A phenylalanine near the N-terminus of the target, a virion structural protein, offers its aromatic ring from a site made mostly of β-strands. A helical minibinder of 72 residues is modelled against this surface. Every complex described here is a computed model, and every outcome is a prediction rather than a measurement.

Target sequence: MANTFKVVNFAAEPNTAGANSGAAYDVYTAGSGVTAIVLGLVLANIHTSQITADVRLVSTTSARGGNNDVANGTSVIIAGAPIPVGSSLEIMSGNKVVLEAGDKLSIDCSVADKLSGTLSIMEIT

Starting binder: SEAARQIMLKGTRRLLRHAIRVFTEMGPIVNIHQAVESMRENTPDPLMYEGMVKIFLEVLEELGAPVIDENQ

Co-folded model of the target and the binder:
């Protein structure tokens, strides 16, 4: 069993996330044989006005035919959280969110290309 | 932009201080090579990447965190 410290950064995500015109941006997907513990996430507003941000856990647990799978697939960690100009929002610093293999952490924001962030995780293999 | 980069790096320092402390308190040892490689893979802006690595190393030293640096 190995416990690896990793950092994932996205500098003004290059996709259509945050434009309300496309899908949310998948910052991290736990690989095969990986259990990931989220150590923290920082979302930065790089816009000239306030933005709002969403963070979601996308799970495939329901694909296993589990009894509670109707609520699985996607759960919202934060919805429409405002981030002031020149500021960042720290999330999950006190909570240990766990991603099993195939699970994704996904973000979206109100303005295209104006949300940036850093994710710190521990991967257990 | 430079202003955006500074916002990001300020938040990153706070995040890394917390994340490294929690990781180390759980018992594991930070592997510098693996962490820096994860930053390289996921940070397309080279100035942002350089800033993140600098902050990471500074926080490790600040906290006196135990480290290894295996690059294989």
């Amino acid at each position: 069993m190995a416990n690896t410290f990793k950092v994932v950064n996205f500098a003004a995500e290059p996709n259509t996330a945050g434009a309300n015109s496309g899908a949310a941006y998948d910052v991290y997907t736990a690989g095969s044989g990986v259990t990931a513990i989220v150590l923290g996430l920082v979302l930065a507003n790089i816009h000239t006005s306030q933005i709002t941000a969403d963070v979601r856990l996308v799970s495939t647990t329901s694909a296993r035919g589990g009894n509670n799978d109707v609520a699985n697939g996607t759960s919202v960690i934060i919805a429409g959280a405002p981030i002031p100009v020149g500021s960042s929002l720290e999330i999950m610093s006190g909570n240990k969110v766990v991603l099993e293999a195939g699970d994704k952490l996904s973000i979206d924001c109100s303005v295209a290309d104006k949300l940036s962030g850093t994710l710190s995780i521990m991967e257990i293999t | 932009s430079e202003a955006a980069r500074q916002i990001m790096l300020k938040g990153t320092r706070r995040l890394l201080r917390h994340a490294i402390r929690v990781f180390t308190e759980m018992g594991p040892i930070v592997n510098i090579h693996q962490a820096v490689e994860s930053m390289r893979e996921n940070t397309p802006d080279p100035l942002m990447y350089e800033g993140m690595v600098k902050i990471f190393l500074e926080v490790l030293e600040e906290l006196g965190a135990p480290v290894i640096d295996e690059n294989q």

That phenylalanine is target F5, and at the start binder L16, A19, I20, F23, V30 and F56 surround it. The binder's first helix lies across the strands carrying target L39 and T118, while its second follows target T4 to V8. Each trial changes the parent sequence, the best binder so far, and is judged against it.

## Trial 1: P28E and Q34M

Together, P28E and Q34M are predicted to be beneficial. In the loop after the first helix, binder E28 keeps proline's contact with target N3 and adds a hydrogen bond to it. M34, in the second helix, rests on target T4 as glutamine did, while binder V30 loses touch with target F5. The new bond may explain the gain, but neither change is tested alone. Both enter the parent sequence.

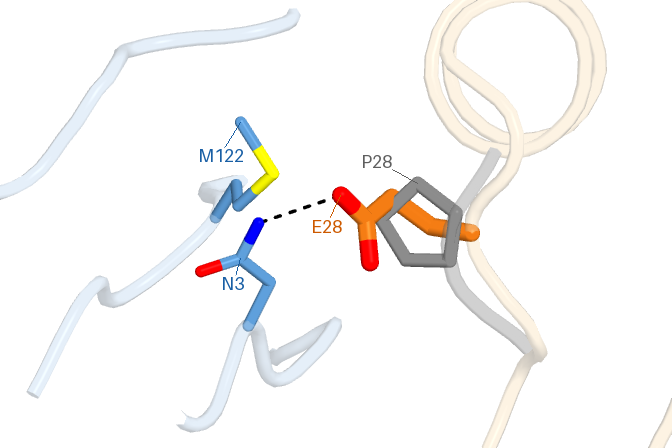
Binder change P28E beside target N3 and M122, with the old side chain gray, the new one orange and target residues blue. Each close-up shows one of several predicted models, with close polar atoms joined by dashes; the text goes by what most predictions agree on, which may be fewer bonds.

## Trial 2: A4Q and E28I

The pair A4Q and E28I ranks far worse. In the parent sequence, A4 near the start of the first helix touches target I46, and E28 bonds to target N3. Isoleucine's side chain cannot make that bond, but the variant has no reliable placement on the target, so the cause stays uncertain.

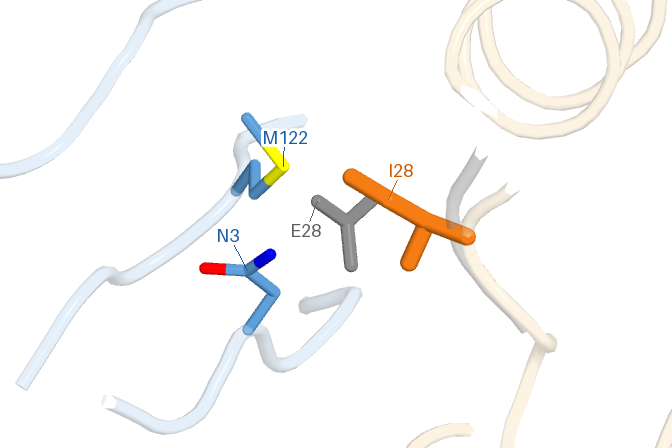
Binder change E28I near target N3 and M122.

## Trial 3: A4P and V22E

With A4P and V22E, the design ranks better. Proline keeps alanine's contact with target I46. Further along the first helix, V22 only grazes target L39 and K96, whereas E22 forms a salt bridge with that lysine. Binder H18 also gains a hydrogen bond to the backbone of target G94. Pairing opposite charges plausibly helps, though proline may contribute, and both changes are kept.

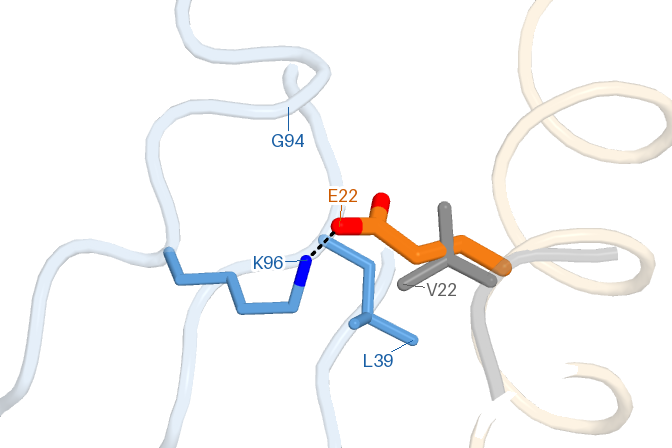
Binder change V22E with target L39, G94 and K96.

## Trial 4: R14E and F23Q

Combining R14E with F23Q is predicted to be strongly deleterious, and no dependable complex emerges. In the parent's first helix, R14 hardly reaches target E90, while F23 nestles among target N3, T4, F5, L39 and M122. Glutamine gives up the ring in this partly nonpolar pocket, and E14 could repel target E90. Either could be responsible.

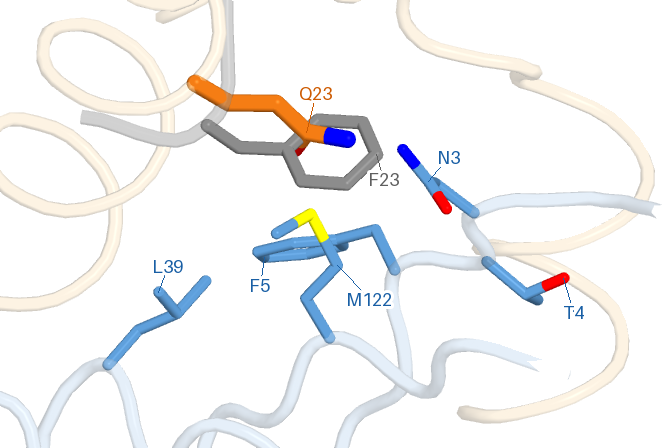
Binder change F23Q among target N3, T4, F5, L39 and M122.

## Trial 5: P4Q and E22V

The variant carrying P4Q and E22V ranks worse. Q4 still touches target I46 and adds a hydrogen bond to its backbone, but V22 forfeits the salt bridge to target K96. Binder M26 also leaves that lysine, and binder H18 and T43 lose their bonds to target G94 and N9, respectively. These losses seem to outweigh the added bond.

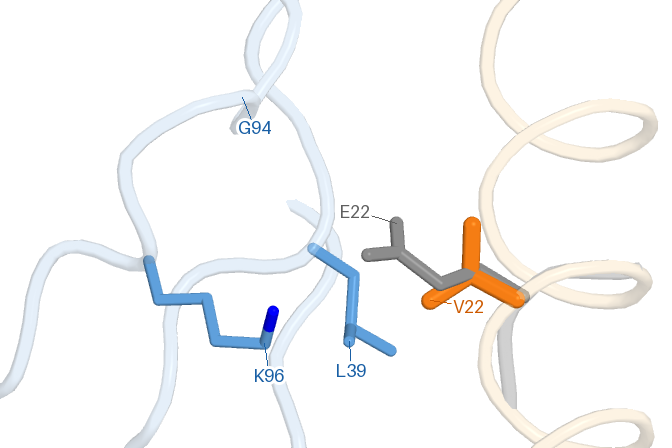
Binder change E22V with target L39, G94 and K96.

## Trial 6: F23L and F56M

Introducing F23L and F56M makes the design rank far worse. L23 reaches target F5, L39 and M122 but no longer N3 or T4. In the third helix, M56 only brushes target F5, where the original ring packed against it, and binder A19 loses that contact too. Thinner packing around target F5 is a likely cause, though the two changes cannot be separated.

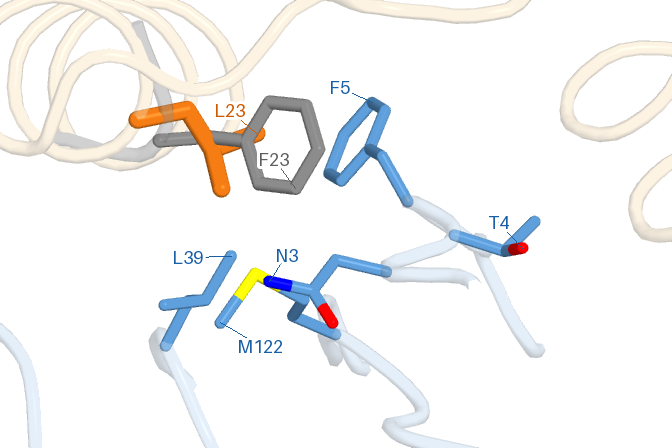
Binder change F23L among target N3, T4, F5, L39 and M122.

## Trial 7: G11F and E28Q

G11F with E28Q is predicted to be deleterious. In the first helix, F11 turns glycine's marginal contact into packing against target V42, S87 and S88, while binder L15 loses target S120. Q28 drops the charge but retains the bond to target N3. The ring may nudge the helix out of place, although the contacts do not settle this.

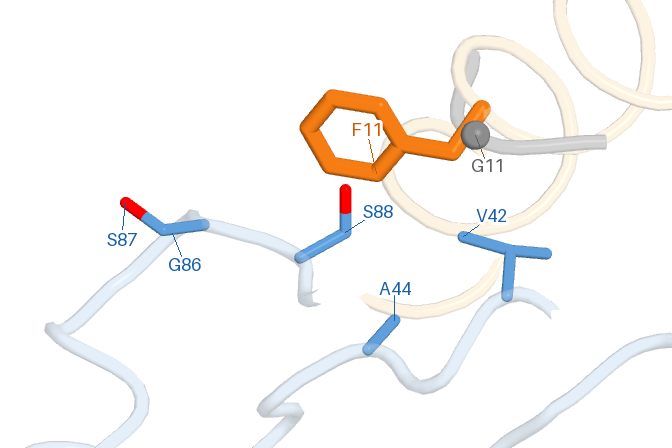
Binder change G11F near target V42, A44, G86, S87 and S88.

## Trial 8: A19P and E22D

A19P and E22D together rank far worse, leaving the binder without a trustworthy position. In the parent sequence, A19 sits against target F5 and L39, and E22 pairs with target K96. Proline in mid-helix removes a backbone hydrogen bond and may cause a kink, a much smaller risk in the first turn, where binder P4 sits. Aspartate keeps the charge but has less reach.

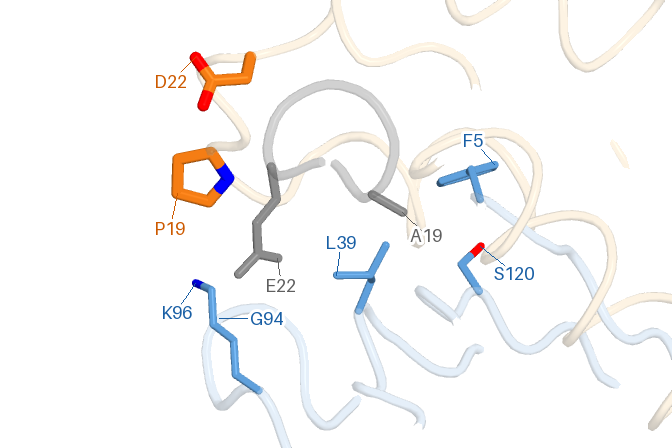
Binder changes A19P and E22D laid onto the parent's pose, with target F5, L39, G94, K96 and S120.

## Trial 9: L15A and E28A

The changes L15A and E28A are predicted to be strongly deleterious. From the middle of the first helix, L15 spans target G40, L41, V42, T118, L119 and S120, whereas alanine reaches only V42. A28 loses the hydrogen bond to target N3, and binder H18 loses its bond to target G94. Removing a central hydrophobic anchor probably matters, alongside these polar losses.

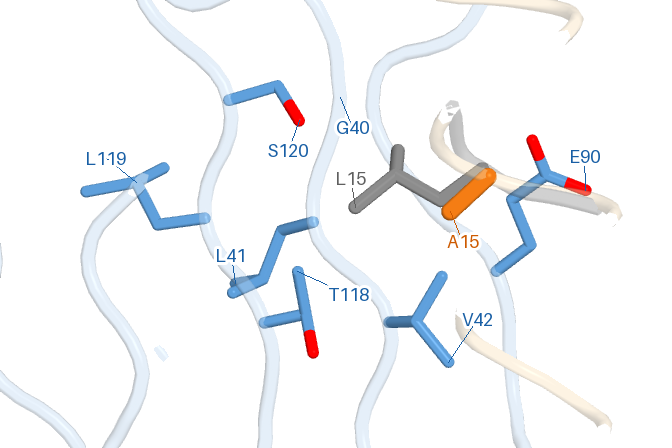
Binder change L15A over target G40 to V42 and T118 to S120.

## Trial 10: E22M and M39E

With E22M and M39E, the binder ranks far worse. M22 lies against target L39 and K96 but cannot form a salt bridge. In the second helix, binder E39 keeps methionine's contact with target V7 and adds a hydrogen bond to target N9. The penalty may come from the lost charge pair, from placing a carboxylate beside a valine, or from both.

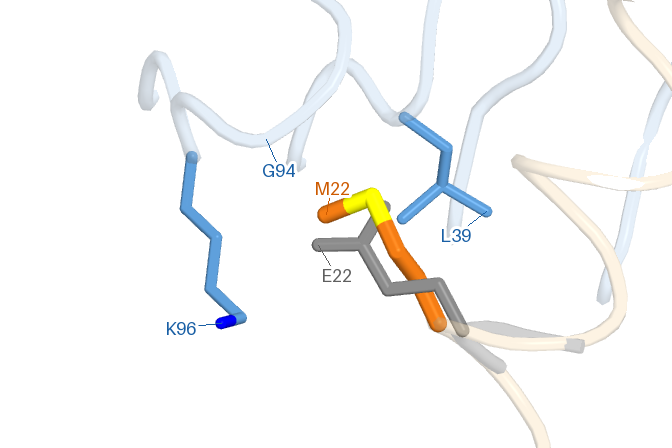
Binder change E22M with target L39, G94 and K96.

## Trial 11: T12N

On its own, T12N ranks worse. Asparagine preserves threonine's hydrogen bond to target T118 and even adds packing there, so the contacts do not explain the result. Its longer, more polar side chain may simply suit this spot in the first helix less well.

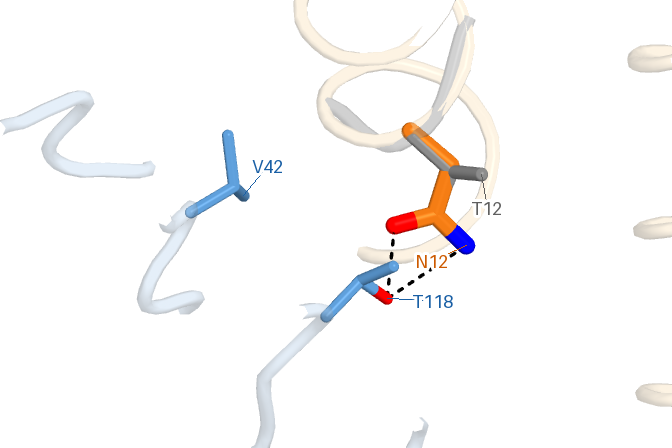
Binder change T12N beside target V42 and T118.

## Trial 12: M8L

The single change M8L is predicted to be beneficial. In the first helix, methionine touches target I46 and S116, while leucine settles against target A44, S116 and G117. Binder I7 and T12 gain packing with target S87 and T118, respectively, although binder L15 loses target L119. The compact, branched side chain appears to fit these small residues better, and L8 joins the parent sequence.

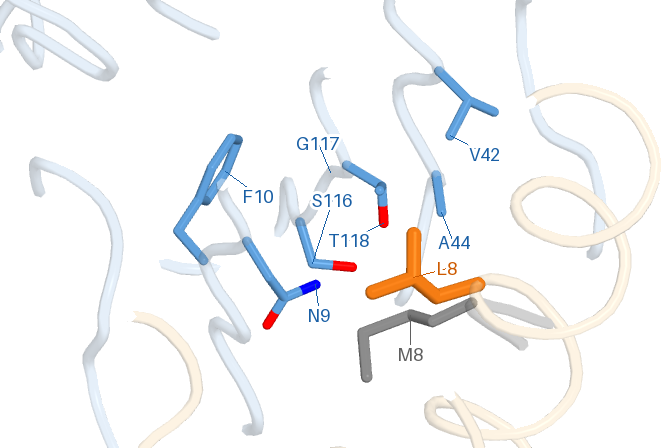
Binder change M8L near target A44, S116, G117 and T118.

## Trial 13: F23Y and V30I

F23Y plus V30I is predicted to be neutral. Tyrosine retains most of phenylalanine's packing and adds hydrogen bonds to the backbone of target N3 and F5. In the loop, I30 reaches target F5, where valine has no lasting contact. These additions bring no clear advantage, and neither change is kept.

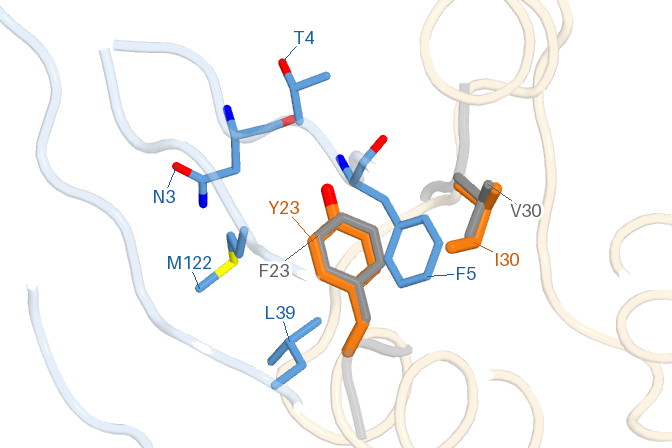
Binder changes F23Y and V30I with target N3, T4, F5, L39 and M122.

## Trial 14: A19W

A19W ranks far worse, and the model finds no convincing arrangement for the complex. Alanine's methyl group fits closely against target F5 and L39, so tryptophan probably leaves the first helix no room to lie down. Because this change comes alone, the loss belongs to position 19.

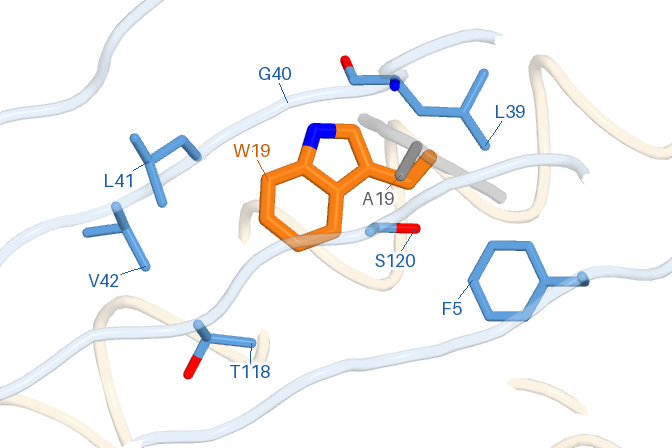
Binder change A19W near target F5, L39, G40 and S120.

## Trial 15: F23W and A35F

Pairing F23W with A35F is predicted to be strongly deleterious. In the parent sequence, F23 already occupies the pocket beside target F5, and A35 in the second helix lightly touches that same ring. Enlarging both may overcrowd the area, but the variant cannot be placed reliably enough to tell.

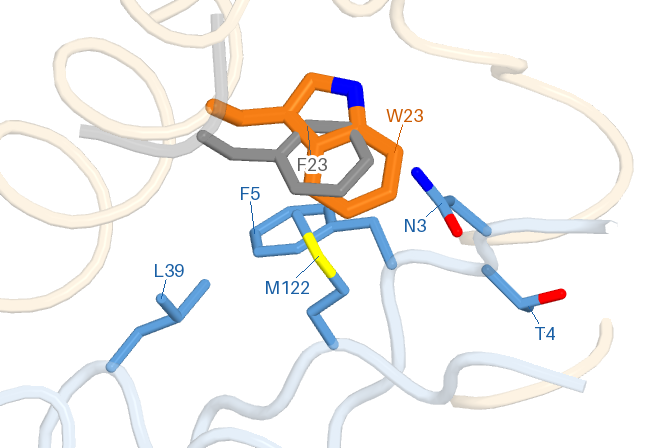
Binder change F23W among target N3, T4, F5, L39 and M122.

## Trial 16: F23Y

F23Y alone ranks about level with the parent sequence, which keeps F23. The ring still meets target T4, F5, L39 and M122, and the bonds to the backbone of target N3 and F5 appear again. They may only repay the cost of taking the hydroxyl out of water.

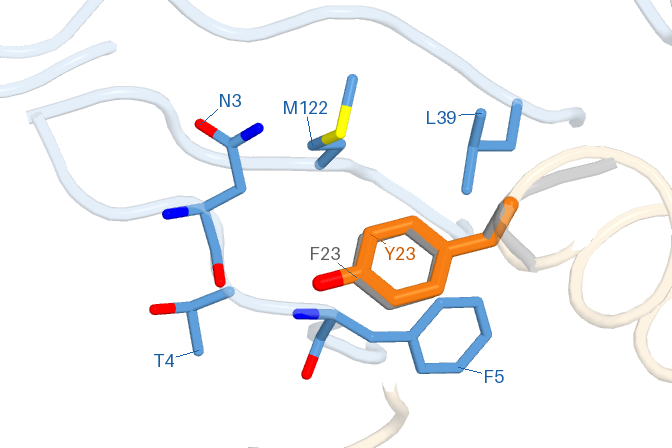
Binder change F23Y among target N3, T4, F5, L39 and M122.

## Trial 17: F23Y and M48E

Making F23Y and M48E together is predicted to be neutral. Y23 repeats its backbone bonds. In the third helix, M48 skims target N9 and E48 skims target N9 and A11, so this position seems too peripheral for the charge to matter. The parent sequence stands.

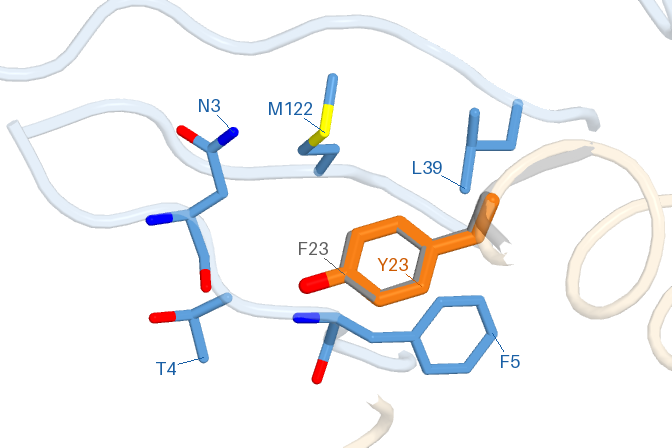
Binder change F23Y beside target N3, T4, F5, L39 and M122.

## Trial 18: N42R

N42R leaves the ranking essentially unchanged. At the end of the second helix, arginine maintains asparagine's contact with target V8 and extends to bond with the backbone of target V27. Restraining such a flexible side chain may offset the gain, and the change is not adopted.

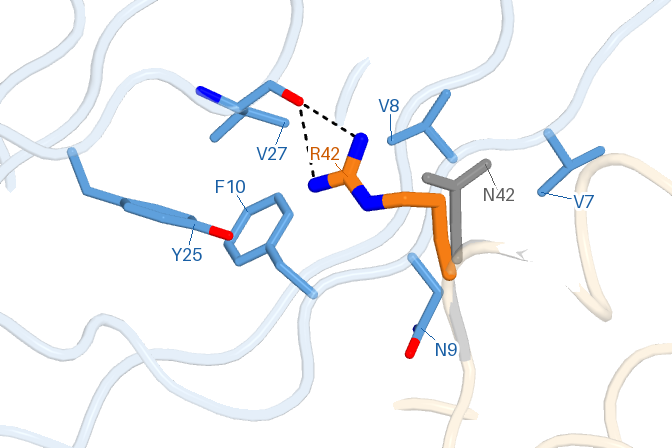
Binder change N42R near target V8, Y25 and V27.

## Trial 19: F23Y and N42R

Combined, F23Y and N42R are predicted to be neutral. Y23 bonds to the backbone of target N3 and F5, while R42 stays on target V8 and bonds to target Y25 and the V27 backbone. Extra hydrogen bonds again fail to lift the ranking, so the parent sequence is retained.

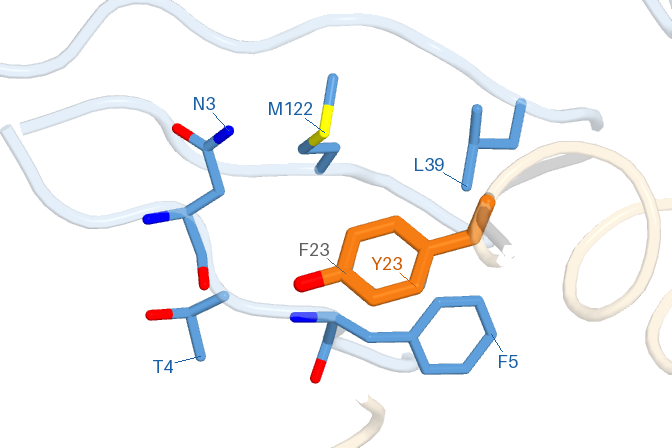
Binder change F23Y with target N3, T4, F5, L39 and M122.

## The resulting design

The best design comes from trial 12. It carries A4P, M8L, V22E, P28E and Q34M, and ranks far better than the starting binder.

Final binder: SEAPRQILLKGTRRLLRHAIREFTEMGEIVNIHMAVESMRENTPDPLMYEGMVKIFLEVLEELGAPVIDENQ

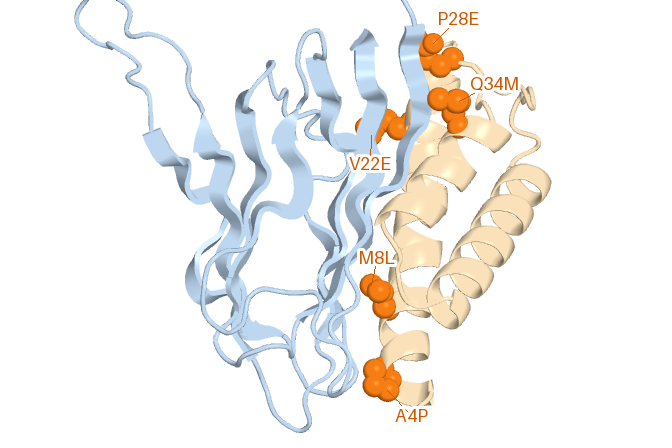
The whole final complex, with the target pale blue, the binder pale orange and side chains that differ from the start as orange spheres.

## What this target wants

The predictions favor a continuous helix with a closely fitted nonpolar face. On the binder, that means leucine at 8 against target A44, S116 and G117, leucine at 15 across the central strands, and a small alanine at 19. Phenylalanine or tyrosine at 23 suits the pocket by target F5, L39 and M122, with binder F56 also covering target F5.

Around this core, the favored designs place threonine at 12 by target T118, glutamate at 22 by target K96 and glutamate at 28 by target N3. The support for binder positions 15, 22, 28 and 56 comes from paired changes and is less certain.

The predictions argue against bulk at 19 and, more tentatively, against bulk at 11 or 35, proline in mid-helix, shrinking the hydrophobic anchors and giving up the salt bridge. They favor side chains that fit the available space, and give little reward for extra hydrogen bonds alone.